User: What surface does this nanobody cover on its target, the SKP1 component POZ domain-containing protein of Aedes albopictus?

Target sequence, possibly a single domain: MSSRTITQIKLQSDDGPIFEVSQQKYKWFNTIMSMVEGPFRTTKIEVVIPVPNVNASCIEKVLEWTEYHIDDKPLDENNDSIPDIGEWDRKVLQVEKNLLMELILASDYLGNNRLLDITSRTIID

Starting nanobody, numbered sequentially: QVQLQESGGGLVQAGGSLRLSCAASGRPVSDLDFGWFRQAPGKEREFVAAVLSKYGNLYYADSVKGRFTISRDNAKNTVFLQMNSLKPEDTAVYYCAGREESSGDFGEDEFAYWGKGTQVTVSS

Expert: It lies along the target's strand from Ile45 to Pro50, pairing backbone to backbone, and reaches helical Met35 and the loop bearing Phe40 and Arg41. All structures and binding changes here are computed, not measured.

User: Is a candidate with Y59A and G104P likely to gain or lose affinity? The binder's Tyr59 rests on target Ile45 and Val47, while Gly104 grazes Pro39 and Phe40.

Expert: It is predicted to lose a great deal, and no reliable pose emerges. Alanine may leave a hydrophobic gap, or proline may distort CDR3.

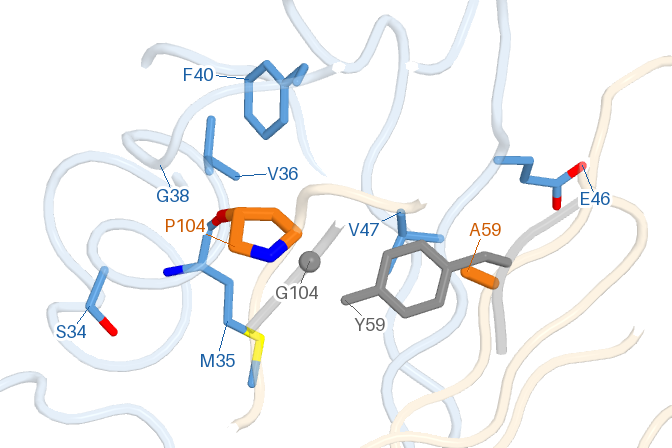
G104P and Y59A near target Met35, Phe40 and Val47, with old side chains gray, new ones orange and target residues blue. Throughout, dashed lines are the polar contacts of just the one model drawn; a bond that most other predictions lack is treated as absent in the text.

User: What happens with L58I and F106Y? Binder Leu58 lies against target Val48 and pairs with its backbone; Phe106 contacts Phe40 and Ile45.

Expert: Predicted binding gets much weaker, again without a dependable pose. Branching near the backbone or a hydroxyl among nonpolar neighbors could be responsible.

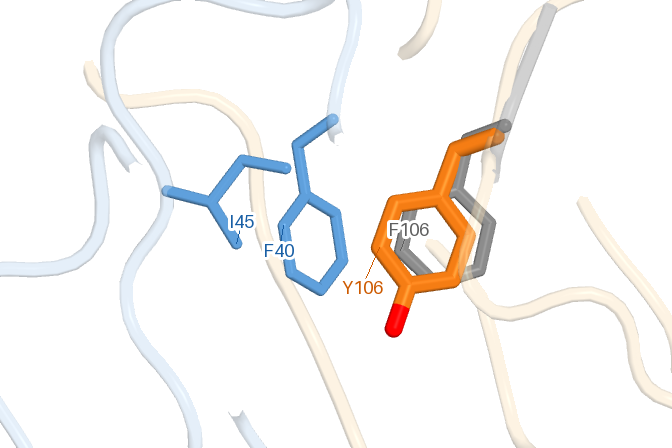
F106Y laid onto the earlier design's pose, beside target Phe40 and Ile45.

User: Should N57W and L58M go into affinity maturation? Binder Asn57 touches target Ile49, and Leu58 sits on Val48.

Expert: Yes, predicted binding improves greatly, making this the current lead. Trp57 covers target Thr31, Met35, Ile49 and Pro50 and hydrogen-bonds to Tyr109. Met58 keeps the backbone pairing and adds Pro50. Elsewhere, binder Asp62 gains target Thr7, while Tyr55 leaves Met35 and Phe106 loosens from Ile45. Broader hydrophobic coverage probably explains the gain, though the mutations share the credit.

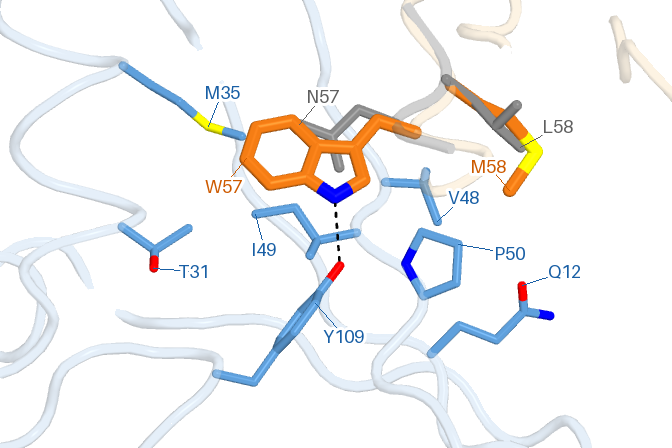
N57W and L58M among target Thr31, Met35, Val48, Ile49, Pro50 and Tyr109.

User: Do G56N and D105Y reduce the current lead's affinity? Binder Gly56 skims target Pro50, and Asp105 forms a salt bridge with Arg41.

Expert: Yes, predicted affinity falls sharply. Asn56 adds little, and Tyr105 lies against Arg41 without the charge pairing. Binder Asp109 also loses its bridge to Arg41, and Asp62 loses Thr7, although Lys65 gains a hydrogen bond to target Gln8. The lost bridges may contribute.

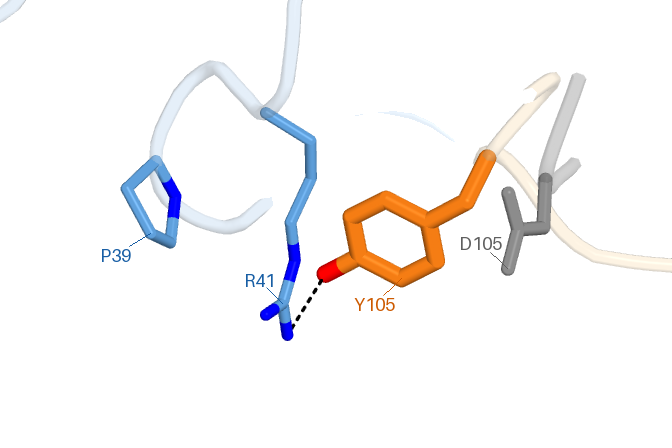
D105Y beside target Pro39 and Arg41.

User: If those same binder residues, by target Pro50 and Arg41, became G56R and D105N, would binding get stronger?

Expert: No, it is expected to weaken. Arg56 hardly reaches Pro50, and neutral Asn105 gives up Arg41, merely brushing Pro39 and Phe40. The missing charge may matter in this lead.

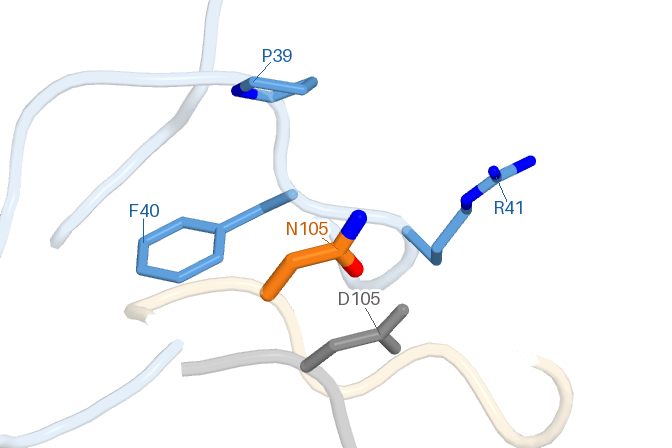
D105N near target Pro39, Phe40 and Arg41.

User: Are G56L and F106S likely to gain or lose affinity? Binder Gly56 borders target Pro50, and Phe106 now lightly touches Phe40, Thr42 and Ile45.

Expert: A large loss is predicted. Leu56 only grazes Val48 and Pro50. Ser106 contacts Phe40, but binder Asp105 and Asp109 both lose their bridges to Arg41. A bulky residue at 106 may help position CDR3.

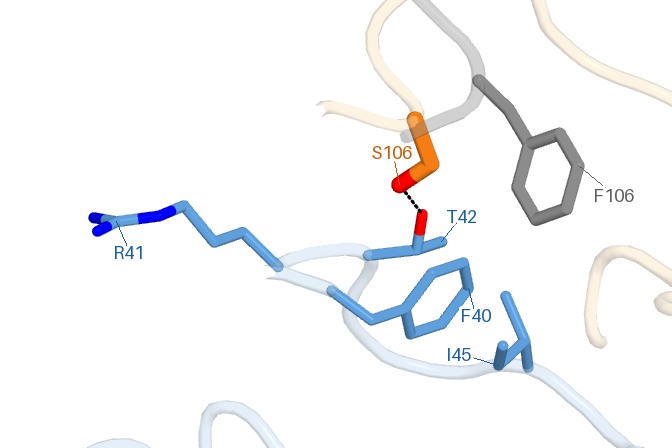
F106S with target Phe40, Arg41, Thr42 and Ile45.

User: What do K54R and W57F do to binding? Binder Lys54 has no stable contact; Trp57 spans target Thr31, Met35, Ile49 and Pro50 and bonds to Tyr109.

Expert: Predicted binding is roughly unchanged, so the lead stays. Arg54 remains unengaged, and Phe57 retains Met35, Ile49 and Pro50, suggesting that nonpolar coverage matters more than the hydrogen bond. Binder Phe106 regains Ile45, while Asp109 loses its salt bridge.

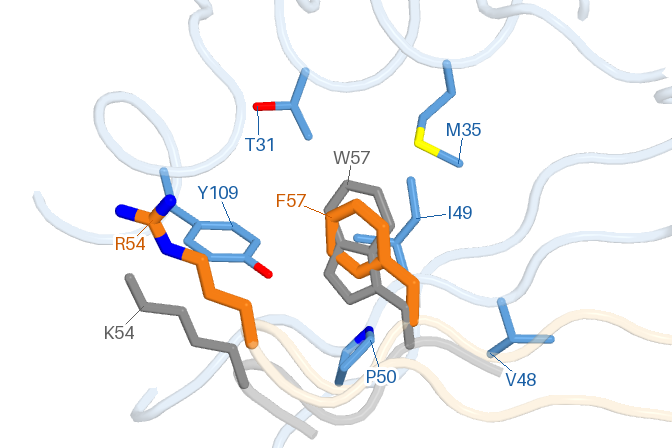
W57F and K54R, with target Met35, Ile49, Pro50 and Tyr109.

User: Should W57F go forward with D109S? Binder Trp57 covers that same patch, and Asp109 bridges to target Arg41.

Expert: No, the pair seems to undermine predicted binding. Ser109 makes no lasting contact, and Phe57 holds only Met35 and Ile49. Binder Tyr59 gains a hydrogen bond to Met35's backbone, while Asp62 stops packing against Thr7. Both W57F candidates lose the Asp109 bridge, so that alone does not explain the drop.

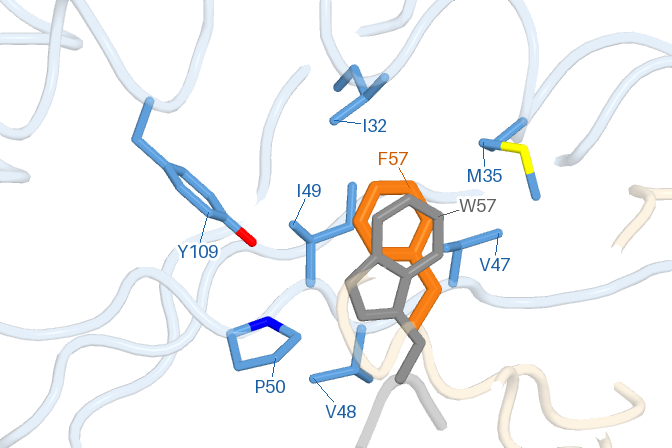
W57F near target Met35, Ile49 and Pro50.

User: Do G56M and G104L reduce affinity? These binder glycines sit at the fringe of target Pro50 and of Pro39 and Phe40, respectively.

Expert: Yes, the prediction is lower. Met56 scarcely touches Pro50, yet Leu104 settles against Phe40 and binder Phe106 regains Ile45. These contacts do not explain the loss.

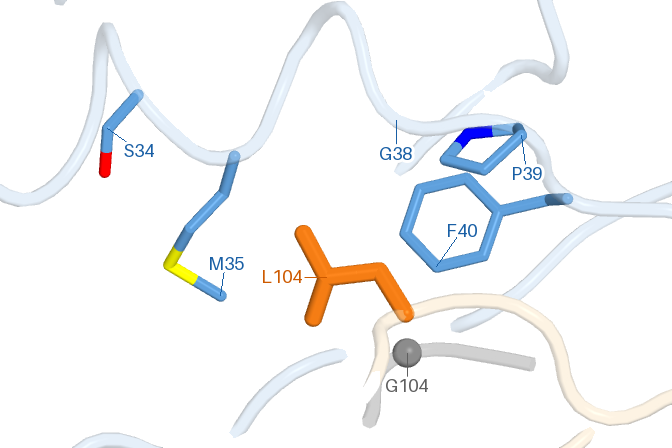
G104L beside target Met35, Pro39 and Phe40.

User: Would M58A and Y59I strengthen binding? Binder Met58 covers target Val48 and Pro50, and Tyr59 contacts Phe40, Ile45 and Val47.

Expert: No, it would weaken, according to the predictions. Ala58 keeps only the backbone pairing, Ile59 no longer reaches Phe40, and binder Asp62 loses its hydrogen bond to Thr7. The smaller side chains probably bury less nonpolar surface.

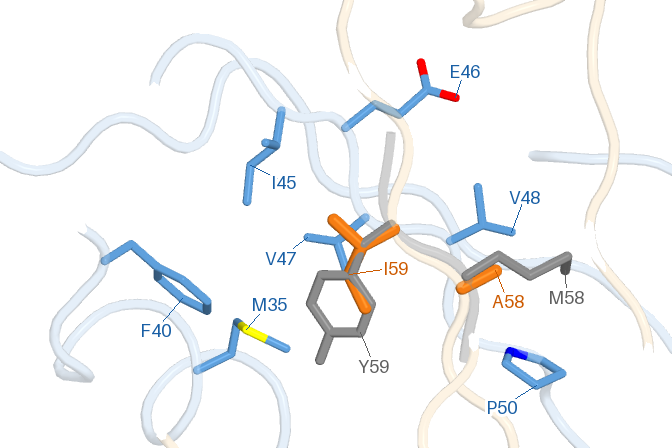
Y59I and M58A along target Phe40, Ile45, Val47, Val48 and Pro50.

User: Is affinity likely to rise or fall with L52D and G104L? Binder Leu52 has no persistent contact, and Gly104 brushes target Pro39 and Phe40.

Expert: It is predicted to rise, and this becomes the current lead. Leu104 rests on target Met35, plausibly extending the hydrophobic interface, while Asp52 stays unengaged. Since G104L fares worse alongside G56M, its partner mutation evidently matters.

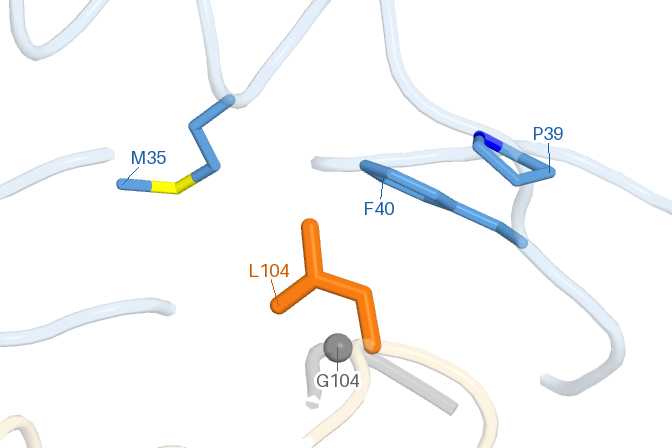
G104L near target Met35, Pro39 and Phe40.

User: What happens with Y59E and F106L? In this lead, binder Tyr59 contacts target Val47, and Phe106 contacts Ile45.

Expert: Predicted binding gets far weaker, with no trustworthy pose. Burying a charge against valine is a plausible cause, though the leucine may contribute.

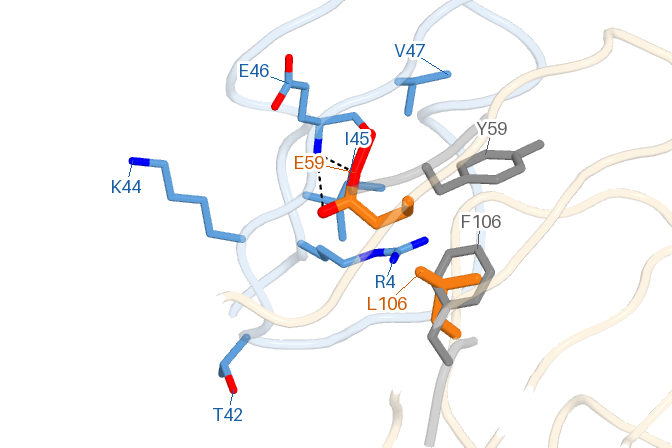
Y59E and F106L around target Ile45 and Val47.

User: Should L104D and D105S go into maturation? Binder Leu104 lies on target Met35, and Asp105 now just grazes Thr42.

Expert: They are optional; predicted binding seems unaffected, and the lead stays. Asp104 contacts target Arg4, with a backbone hydrogen bond, perhaps compensating for leaving Met35. Ser105 brushes Arg41, and here there is no salt bridge for it to lose.

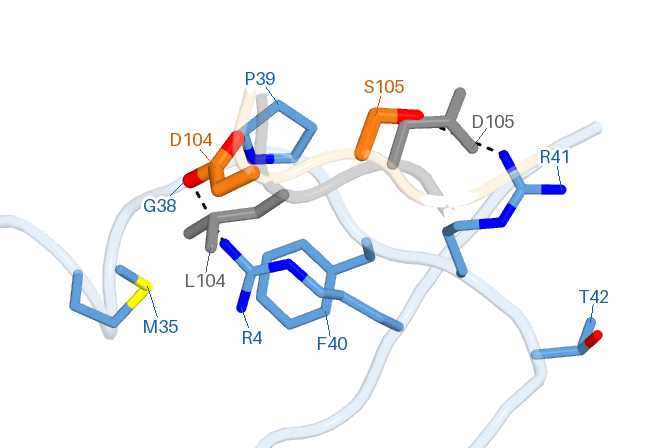
L104D and D105S with target Arg4, Met35, Arg41 and Thr42.

User: Do G56Y and F106I reduce affinity? Binder Gly56 skims target Pro50, and Phe106 leans on Ile45.

Expert: No, predicted affinity holds, and the lead is unchanged. Tyr56 hardly touches Pro50, while Ile106 shifts to Thr43. Apparently neither the glycine nor the aromatic ring at 106 is indispensable.

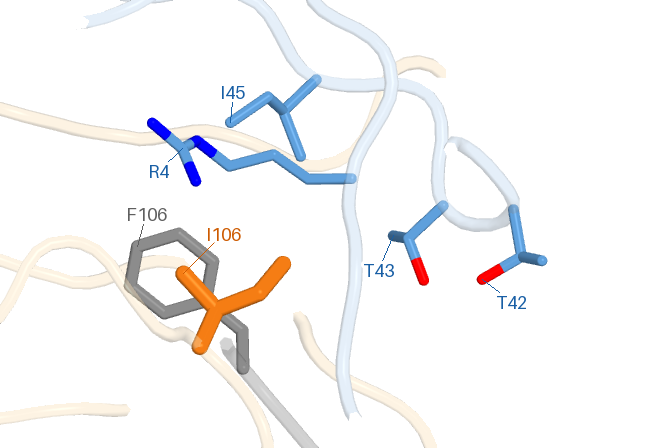
F106I beside target Thr43 and Ile45.

User: Would Y55R and W57Y make binding stronger? Binder Tyr55 grazes target Pro50 and Tyr109; Trp57 covers Thr31, Met35, Ile49 and Pro50 and bonds to Tyr109.

Expert: Yes, it is expected to strengthen, giving a new current lead. Tyr57 keeps Met35, Ile49 and Pro50 but drops Thr31 and the hydrogen bond. Arg55 only skirts Thr31, Pro50 and Tyr109. The contacts leave the gain unexplained.

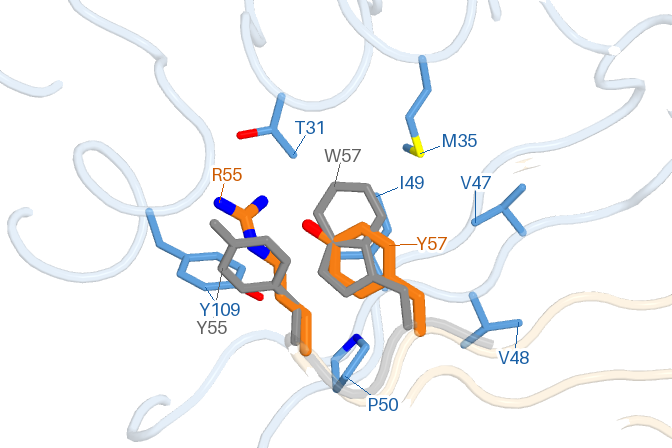
W57Y and Y55R among target Thr31, Met35, Ile49, Pro50 and Tyr109.

User: Are Y59H and L104Q likely to gain or lose affinity? Binder Tyr59 sits on target Val47, and Leu104 on Met35 and Phe40.

Expert: A steep loss is predicted. His59 touches Ile45 and Val47, Gln104 keeps both neighbors, and binder Asp62 stops packing against Thr7. Polar groups may suit these greasy surfaces poorly. Since aspartate at 104 is tolerated when it contacts Arg4, suspicion falls somewhat more on His59.

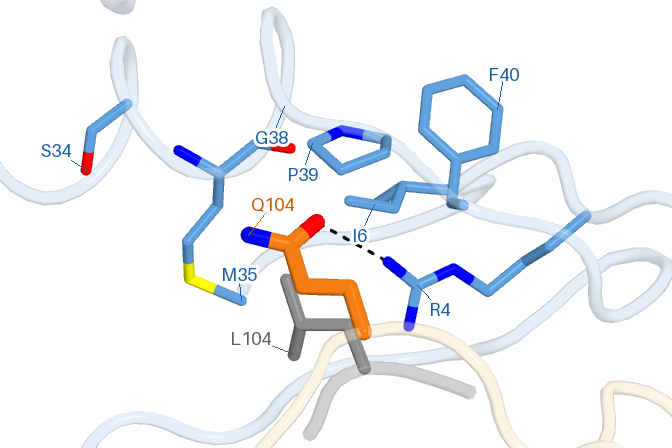
L104Q near target Met35 and Phe40.

User: Which design is best overall?

Expert: The one carrying L52D, Y55R, N57Y, L58M and G104L. It has a confidently modelled interface and is predicted to bind far better than the start.

Final sequence: QVQLQESGGGLVQAGGSLRLSCAASGRPVSDLDFGWFRQAPGKEREFVAAVDSKRGYMYYADSVKGRFTISRDNAKNTVFLQMNSLKPEDTAVYYCAGREESSLDFGEDEFAYWGKGTQVTVSS

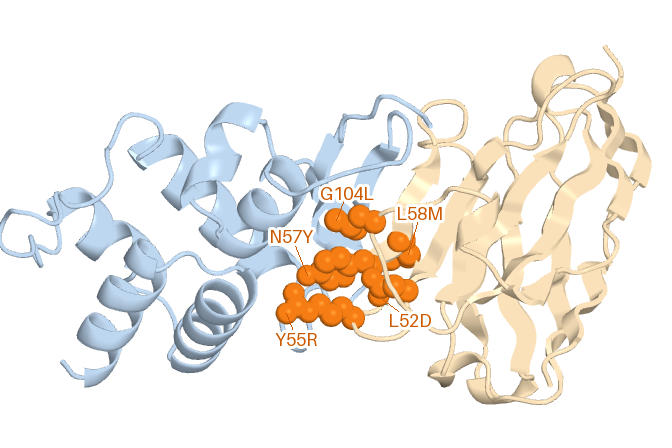
The final complex, with the target pale blue, the binder pale orange and side chains that differ from the start as orange spheres.

User: What does this target want from a binder?

Expert: The predictions favor backbone pairing with hydrophobic side chains around it. Binder Met58, Tyr60 and Asp62 pair with target Val48, Glu46 and Lys44, supported by Asp62 on Thr7, Lys65 on Glu46 and Phe47 on Ile45.

They favor an aromatic at binder position 57 over target Met35, Ile49 and Pro50, a long nonpolar residue at 58, and tyrosine at 59 against Val47. In CDR3, leucine at 104 suits Met35 and Phe40, with aspartate tolerated, while phenylalanine or isoleucine fits at 106. The early salt bridges to target Arg41 are absent from the final model.

Avoid replacing Tyr59, since every such candidate loses predicted affinity, and expect little from enlarging Gly56. Be wary of proline or glutamine at 104 and of serine, tyrosine or leucine at 106. All these mutations come in pairs, so their individual effects remain inferences.